Student: What is the target, and where does the binder sit?

Tutor: It is a RelE/ParE family toxin from a type II toxin-antitoxin system in Isosphaeraceae. The binder, a nanobody, covers a mostly helical surface that mixes aromatic, aliphatic and charged side chains. Every structure and binding change here is computed rather than measured.

Student: The target sequence is: MKYRVVVTARARADAVEAFRWMFERSPDAAARWYVGLEKAIAALAETPMRHPVAEEESEHLGIPLRQMLYGRRRGVHRILFSIEHDVVTLHFIRHGAQGPIEH

The starting nanobody is: DVQLVESGGGSVQAGGSLRLSCAASGRTSDILVMAWFRQAPGKEREFVVAILLEDGTTSYADSVKGRFTISVDNAKDTVYLQMNSLKPEDTAVYYCAALRFSLGVSGKARYWGLGTQVTVSS

Computed backbone of the complex, before any changes:
């Protein structure tokens, strides 16, 4: 079964913010990071349920969120999404060491 | 989708100047970055300069710093490349490129123009 992937305004802003930070250091690295992110998010159309529940965030926000890790080492981001019927909704894209969601 | 059309290329003597333009049309509202690349015969395409449209942040290749300046119009549909103090090594086809925000949106993320020739003679 193939899911439709939807990106919230917040997740879109998160992606742009992360991209801008990397762009200031290296536009080439930022572009590659973004292309890889696009592919990782597109892959959520296939078996999104295999990704673990983000328990702390799910309890805090009162909705069942799952997480996907994207990147390596210091560049790891957590992509937080929910699944309803055949729709995957991306809610947040956060750097791996970020604290509780406040925005 | 997005179309990119370059203009302003031509021939100039070393030390001269040229100004390239790149007009974006189509679904341009989500363009995140506009950039210039160049390719000399027999070489790989190389990065020249990019601008992040949100806040105007720029990044230049070392080989062009101080000689080339990127700018964008108020509508953020057209970018310019002012090329001063041109050298024969700058001879290449110059390509405009755009990166569009594509997460969860149909269409391609990356777009390229057809290029414009710049020839710098000694």
């Amino acid at each position: 079964m193939k899911y439709r992937v939807v990106v919230t305004a917040r997740a879109r802003a998160d992606a742009v913010e992360a991209f801008r930070w990397m762009f200031e250091r290296s536009p080439d690295a930022a572009a590659r990071w973004y292309v890889g992110l696009e592919k990782a998010i597109a892959a959520l159309a296939e078996t999104p349920m295999r990704h673990p529940v983000a328990e702390e965030e799910s309890e805090h926000l009162g909705i069942p969120l799952r997480q996907m890790l994207y990147g390596r080492r210091r560049g790891v981001h957590r992509i937080l999404f929910s699944i309803e019927h055949d729709v995957v909704t991306l809610h947040f894209i956060r750097h791996g060491a970020q604290g509780p969601i406040e925005h | 989708d997005v179309q990119l059309v370059e203009s302003g290329g031509g021939s100039v003597q070393a030390g001269g100047s040229l100004r390239l333009s790149c007009a974006a049309s189509g679904r341009t509202s989500d363009i995140l970055v506009m950039a210039w690349f160049r390719q000399a015969p027999g070489k790989e395409r190389e990065f020249v300069v990019a601008i992040l449209l949100e806040d105007g942040t720029t990044s230049y290749a070392d080989s062009v710093k101080g000689r080339f300046t990127i700018s964008v119009d108020n509508a953020k549909d057209t970018v310019y490349l002012q090329m001063n103090s041109l050298k024969p090594e700058d001879t290449a086809v110059y390509y405009c490129a755009a990166l569009r925000f594509s997460l969860g949106v149909s269409g391609k993320a990356r777009y390229w123009g057809l290029g414009t020739q710049v020839t710098v003679s000694s």

Numbering runs sequentially along each chain, with no antibody scheme. What touches what?

Tutor: The nanobody's CDR1 loop lies against target Val16, Phe19 and Phe23, and CDR2 reaches target Phe19, Arg20, Phe23 and Pro27. CDR3 gathers around target Tyr34. Every swap is in the binder, and each variant is compared with the reference, the best design so far.

Student: With arginine in place of Thr57, threonine in place of Arg100 and isoleucine in place of Phe101, would binding get stronger?

Tutor: No, it is predicted to weaken. Binder Phe101 spans target Arg12, Ala15, Val16 and Tyr34, while the smaller isoleucine keeps only Arg12 and Val16. Binder Arg57 forms a salt bridge with target Glu24 but approaches the like-charged Arg20. Either change may contribute.

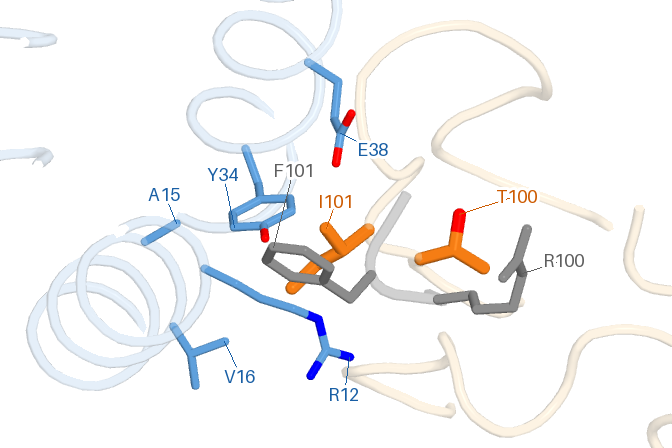
Isoleucine in place of Phe101 and threonine in place of Arg100, old side chains gray and new orange, with target Arg12, Val16 and Tyr34 in blue. Only one of the repeated predictions is pictured each time, with dashes for its possible hydrogen bonds; a bond that most other predictions lack is treated as absent in the text.

Student: How do isoleucine in place of Leu52, valine in place of Ser59 and isoleucine in place of Leu103 affect the bound state?

Tutor: The modelled bound state is stabilised, and this becomes the reference. Valine, more hydrophobic than serine, adds target Phe23 to its contact with Pro27. Binder Ile103 additionally reaches target Val7, while Ile52 keeps the same partners. Extra nonpolar contact plausibly explains the gain.

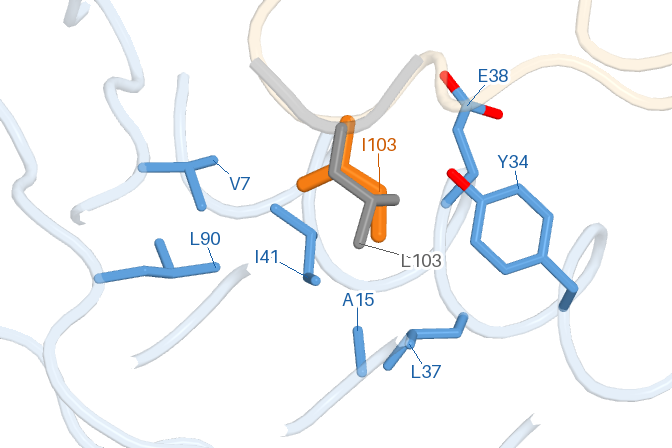
Isoleucine in place of Leu103, with target Val7, Tyr34, Leu37 and Ile41.

Student: How does the interaction change with tyrosine in place of Leu32, leucine in place of both Ile52 and Ile103, and isoleucine in place of Phe101?

Tutor: The predicted interaction is enhanced, and all four swaps join Val59 in the reference. Binder Leu32 only grazes target Val16, whereas tyrosine lies against Val16, Phe19 and Arg20 and hydrogen bonds to that arginine. Binder Ile101 trades target Arg12 for Phe19. Binder Leu103 now meets target Val7, Arg12, Ala15 and Tyr34, with backbone hydrogen bonds to Tyr34 and Glu38. Since Ile101 also appears in the first variant, its value may depend on its neighbours.

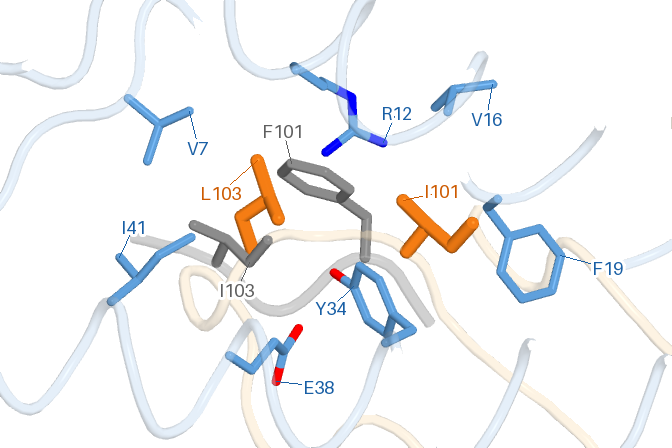
Leucine in place of Ile103 and isoleucine in place of Phe101, with target Val7, Arg12, Phe19 and Tyr34.

Student: What happens to affinity with isoleucine in place of Tyr32, phenylalanine in place of Ile51, and aspartate in place of both Glu54 and Ser102?

Tutor: Predicted affinity drops sharply. Binder Ile32 touches target Phe19 and Tyr34 but gives up Val16 and Arg20, hydrogen bond included. Binder Asp54 and Asp102 form salt bridges with target Arg20 and Arg12 respectively, apparently too little compensation. Position 51 stays marginal.

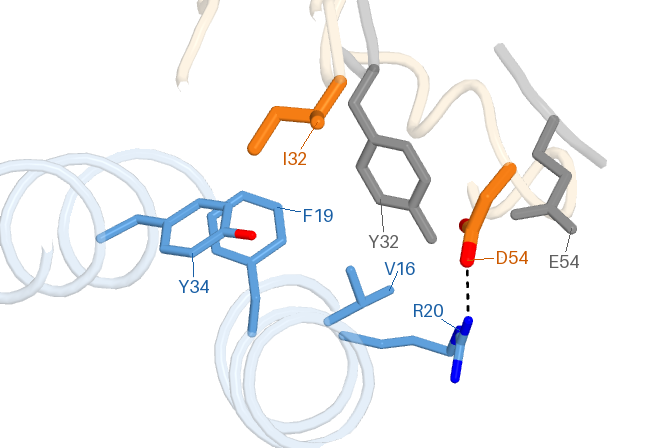
Isoleucine in place of Tyr32 and aspartate in place of Glu54, with target Val16, Phe19 and Arg20.

Student: Would tryptophan in place of Ser102, glutamate in place of Leu103 and lysine in place of Ala109 strengthen binding?

Tutor: No, computed binding is far weaker. Binder Glu103 loses leucine's packing and makes just a backbone hydrogen bond to target Arg12. A carboxylate probably suits that largely nonpolar patch poorly, and a salt bridge from binder Lys109 to target Glu38 does not rescue the variant.

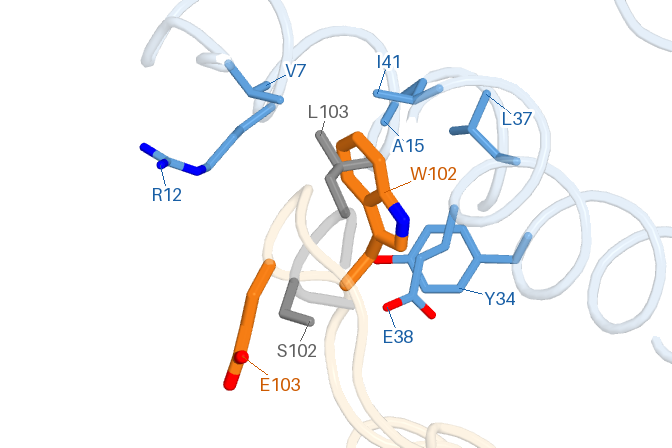
Glutamate in place of Leu103 and tryptophan in place of Ser102, with target Val7, Arg12 and Tyr34.

Student: How does the bound state respond to glutamate in place of Leu99, serine in place of Ile101, glutamine in place of Leu103 and tyrosine in place of Arg110?

Tutor: It is predicted to be greatly destabilised, with no reliable placement of the binder. In the reference, binder Leu99, Ile101 and Leu103 all touch target Tyr34, and the first two also cover Phe19. Making them polar probably dismantles that hydrophobic cluster.

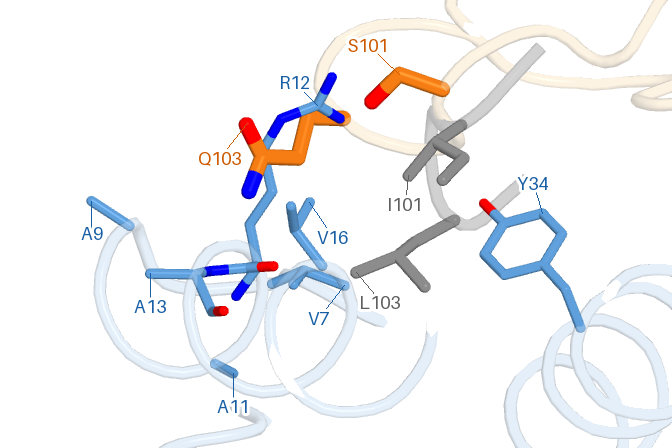
Glutamine in place of Leu103 and serine in place of Ile101, overlaid on the reference pose, with target Val7, Arg12 and Tyr34.

Student: How do tyrosine in place of Ile51, serine in place of Gly104 and proline in place of Ala109 alter the interaction?

Tutor: They leave the modelled interaction about the same, so the reference stays. Proline extends alanine's contact with target Tyr34 to Val35 and Glu38, serine hydrogen bonds to target Arg12, and tyrosine remains peripheral. The contacts do not explain the lack of a gain.

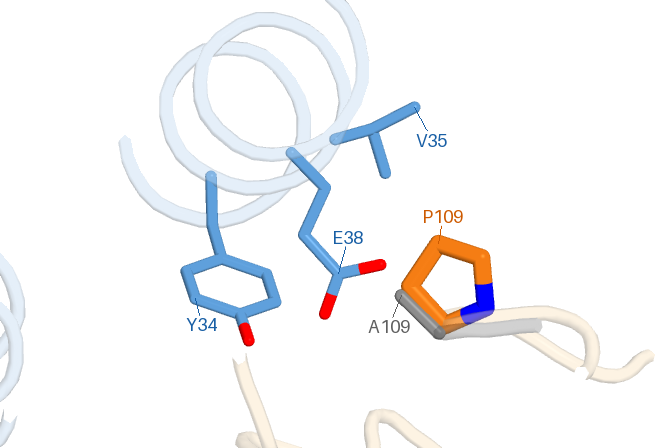
Proline in place of Ala109, with target Tyr34, Val35 and Glu38.

Student: Tell me what phenylalanine in place of Ile51, histidine in place of Gly107 and glutamate in place of Ala109 do to affinity.

Tutor: They lower predicted affinity. Binder Glu109 brings its negative charge beside target Glu38, so repulsion is a likely cost. Neither new ring offers much: histidine finds no lasting partner, and phenylalanine only brushes target Phe23.

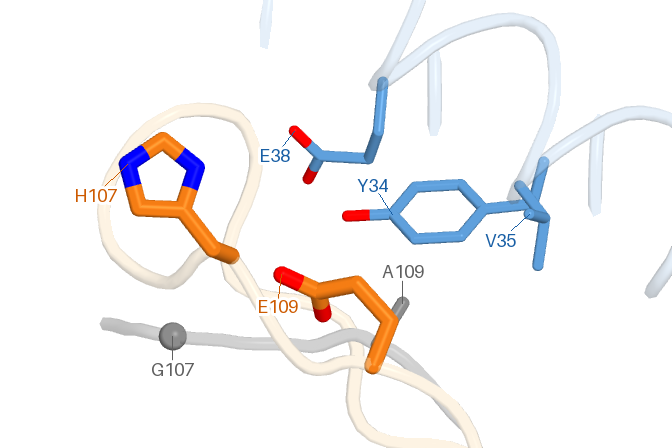
Glutamate in place of Ala109 and histidine in place of Gly107, with target Tyr34, Val35 and Glu38.

Student: If the binder carried valine in place of Ala50, lysine in place of Leu52 and alanine in place of Leu99, would it bind more strongly?

Tutor: No, it is expected to bind far more weakly. With no dependable pose, only the old contacts offer clues. Alanine probably cannot span target Phe19, Ala31 and Tyr34 as leucine does. Lysine would put positive charge near target Arg20, and valine might crowd target Phe23 and Pro27.

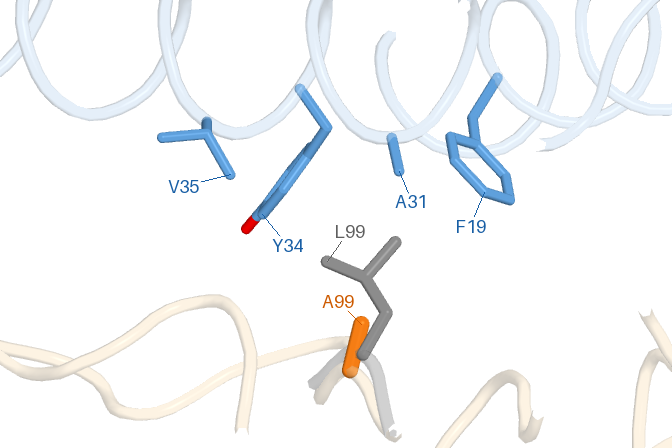
Alanine in place of Leu99, overlaid on the reference pose, with target Phe19, Ala31 and Tyr34.

Student: What becomes of the bound state with methionine in place of Arg100, tryptophan in place of Ile101, histidine in place of Leu103 and asparagine in place of Arg110?

Tutor: It is strongly destabilised in the prediction, and its geometry is uncertain. The new rings may fit poorly where aliphatic side chains meet target Tyr34. Neutral asparagine also cannot keep binder Arg110's salt bridge to target Asp28.

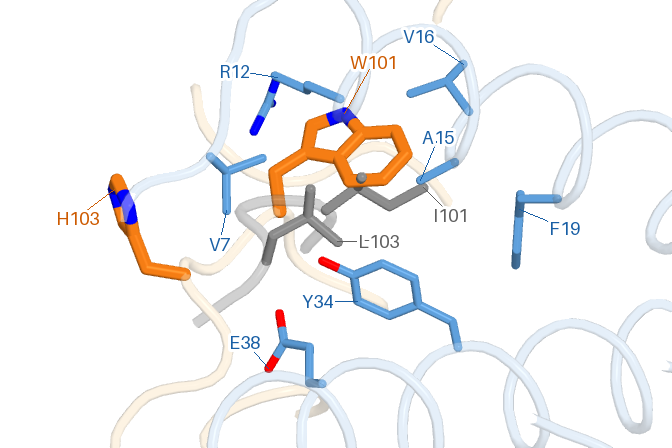
Histidine in place of Leu103 and tryptophan in place of Ile101, overlaid on the reference pose, with target Arg12, Phe19 and Tyr34.

Student: State how glycine in place of Tyr32, phenylalanine in place of Leu52, arginine in place of Ser102 and isoleucine in place of Leu103 alter the interaction.

Tutor: The computed interaction is greatly diminished, and no convincing arrangement emerges. Glycine removes the ring covering target Val16, Phe19 and Arg20, a plausible cause, though the other swaps may share the blame.

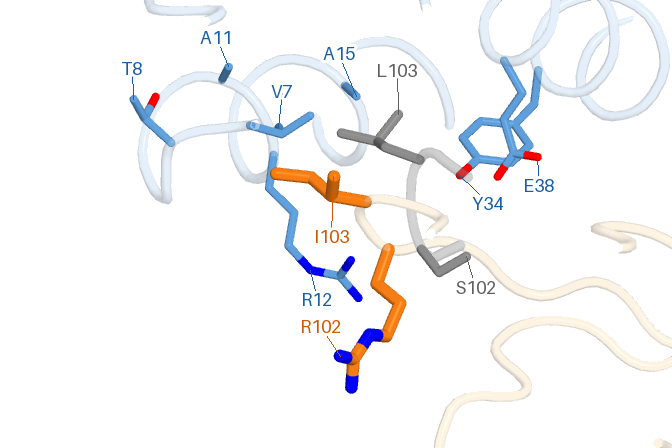
Isoleucine in place of Leu103 and arginine in place of Ser102, overlaid on the reference pose, with target Val7, Arg12 and Tyr34.

Student: What do tryptophan in place of Tyr32, tyrosine in place of Val33 and valine in place of Ile101 do to affinity?

Tutor: They lower modelled affinity. Tryptophan gains target Tyr34 but loses Arg20 and its hydrogen bond. The shorter binder Val101 lets go of target Phe19 and hardly reaches Tyr34. These losses seem to outweigh binder Tyr33's added reach to target Pro27 and Ala31.

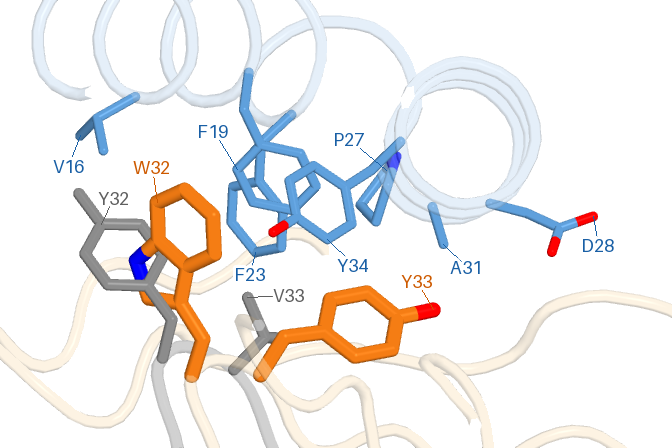
Tryptophan in place of Tyr32 and tyrosine in place of Val33, with target Val16, Phe19, Phe23 and Pro27.

Student: Would binding strengthen with methionine in place of Val33, valine in place of Thr57, histidine in place of Leu103 and alanine in place of Arg110?

Tutor: No, predicted binding weakens greatly, and the new contacts cannot be assigned. Polar histidine again replaces the leucine beside target Val7, Ala15 and Tyr34, which makes it a suspect. However, both histidine-103 variants also remove binder Arg110, so nothing isolates it.

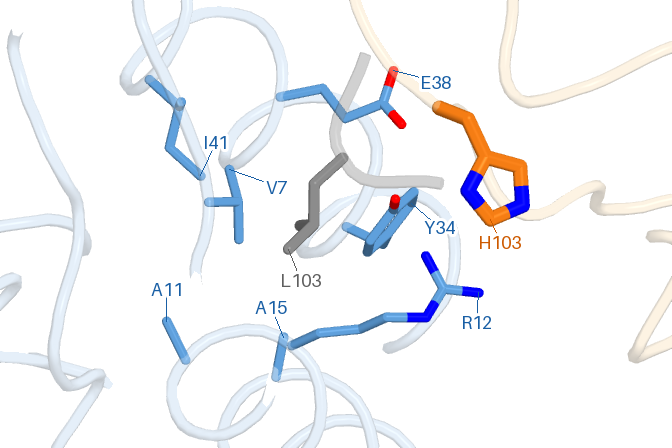
Histidine in place of Leu103, overlaid on the reference pose, with target Val7, Ala15 and Tyr34.

Student: How would you characterise the bound state with asparagine in place of Tyr32, valine in place of Ile51, proline in place of Ser102 and lysine in place of Arg110?

Tutor: It is computed to be much less stable, without a trustworthy pose. Asparagine lacks tyrosine's broad packing surface. Proline restricts the backbone and has no amide hydrogen, so it may disturb binder Ser102's backbone hydrogen bond to target Tyr34.

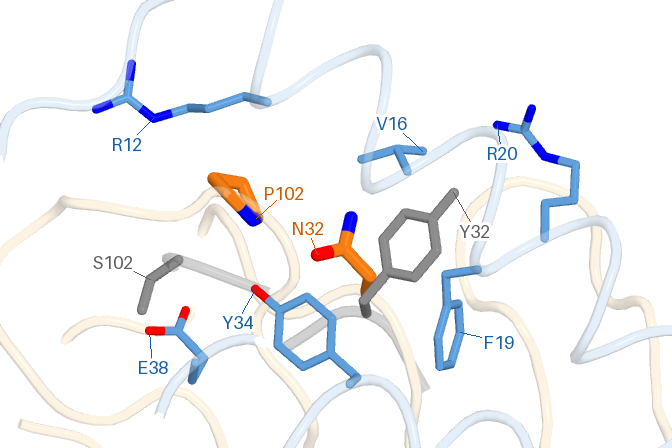
Proline in place of Ser102 and asparagine in place of Tyr32, with target Val16, Phe19, Arg20 and Tyr34.

Student: How is the interaction affected by phenylalanine in place of Val33, valine in place of Arg100 and isoleucine in place of Ser102?

Tutor: The predicted interaction is much diminished. Phenylalanine adds target Ala31 and isoleucine adds target Glu38, but binder Tyr32 loses its hydrogen bond to target Arg20, and binder Ile101 leaves target Phe19. Added bulk may displace useful neighbours.

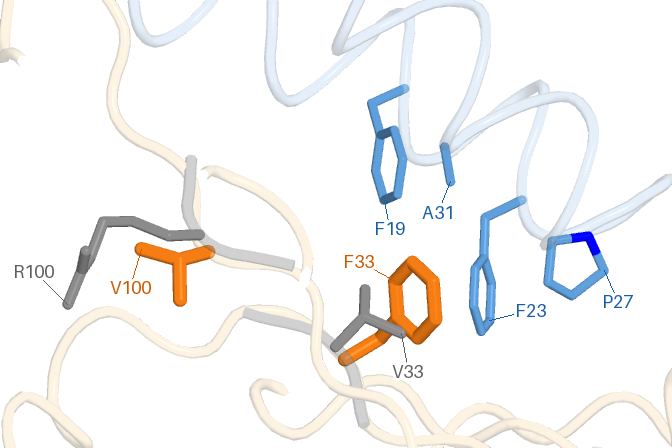
Phenylalanine in place of Val33 and valine in place of Arg100, with target Phe19, Phe23 and Ala31.

Student: Where does affinity go with leucine in place of both Tyr32 and Asp55, serine in place of Val59 and valine in place of Arg100?

Tutor: Computed affinity falls steeply. Binder Leu32 retains only target Phe19, and binder Leu55 touches target Arg20 without aspartate's salt bridge. Binder Ser59 loses target Phe23 and Glu24, while binder Phe47 and Ala50 release target Pro27. That whole side appears to loosen.

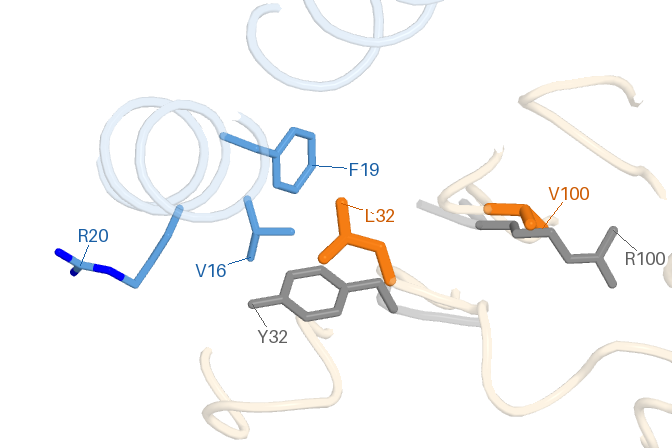
Leucine in place of Tyr32 and valine in place of Arg100, with target Val16, Phe19 and Arg20.

Student: Would leucine in place of Ile51, methionine in place of Leu52, arginine in place of Val59 and tyrosine in place of Arg110 make binding stronger?

Tutor: No, it is expected to weaken. The CDR2 positions keep their partners, and arginine even hydrogen bonds to target Glu24's backbone. The cost may lie at target Asp28, which loses both its contact with binder Phe37 and its salt bridge, as binder Tyr110 rests on target Ala31.

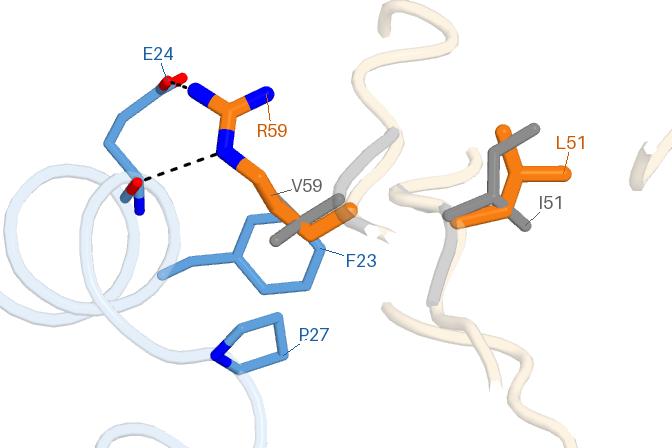
Arginine in place of Val59 and leucine in place of Ile51, with target Phe23, Glu24 and Pro27.

Student: What is the impact on the bound state of lysine in place of Arg100, proline in place of Ala109 and glutamate in place of Arg110?

Tutor: The modelled bound state is stabilised, and all three swaps are kept. Proline covers target Tyr34, Val35 and Glu38. Glutamate rests against target Val35, so the salt bridge to Asp28 appears dispensable, and lysine stays peripheral. Proline makes the same contacts in the earlier neutral variant, so it cannot take sole credit.

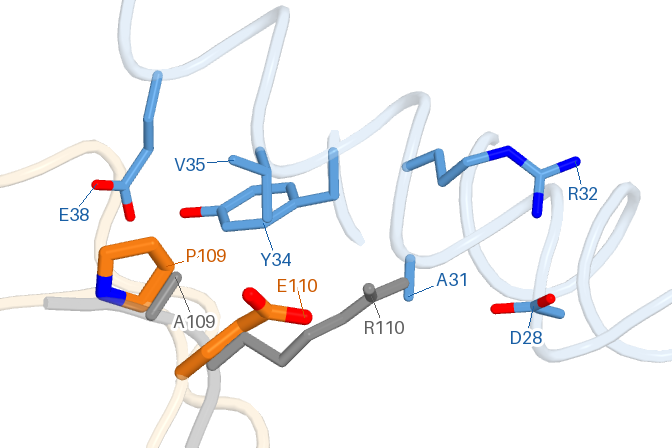
Proline in place of Ala109 and glutamate in place of Arg110, with target Asp28, Tyr34, Val35 and Glu38.

Student: Which design is best overall?

Tutor: That latest variant, which is predicted to bind far better than the start. It carries Tyr32, Val59, Lys100, Ile101, Pro109 and Glu110.

Its sequence is: DVQLVESGGGSVQAGGSLRLSCAASGRTSDIYVMAWFRQAPGKEREFVVAILLEDGTTVYADSVKGRFTISVDNAKDTVYLQMNSLKPEDTAVYYCAALKISLGVSGKPEYWGLGTQVTVSS

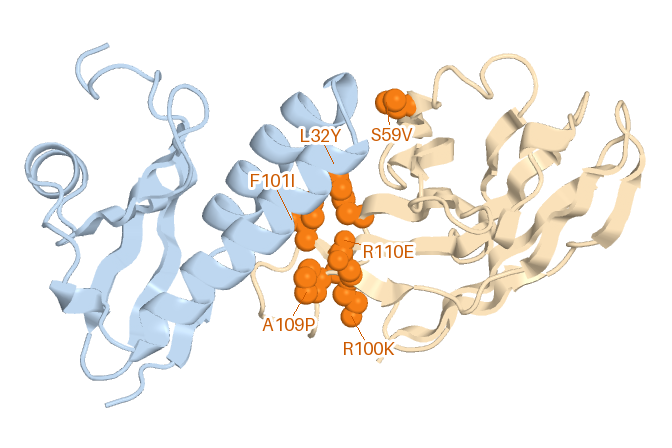
The whole final complex, target pale blue and binder pale orange, with side chains that differ from the start as orange spheres.

Student: So what does this target want from a binder?

Tutor: The predictions favor hydrophobic cover for target Phe19, Phe23 and Tyr34. In CDR3, that means aliphatic Leu99, Ile101 and Leu103, with Ser102 making a backbone hydrogen bond to target Tyr34, and Pro109 and Glu110 against target Val35. In CDR1, they favor Tyr32 across target Val16, Phe19 and Arg20, beside a compact binder Val33. In CDR2, they favor nonpolar Ala50, Leu52 and Val59 around target Phe23, with binder Asp55 paired to target Arg20.

They disfavor variants that make binder positions 99, 101 or 103 polar, shrink Leu99, replace Tyr32, enlarge Val33 or put an acid at position 109 beside target Glu38. New salt bridges do not appear to repay lost packing. Because the swaps come in groups, each single-position preference remains an inference.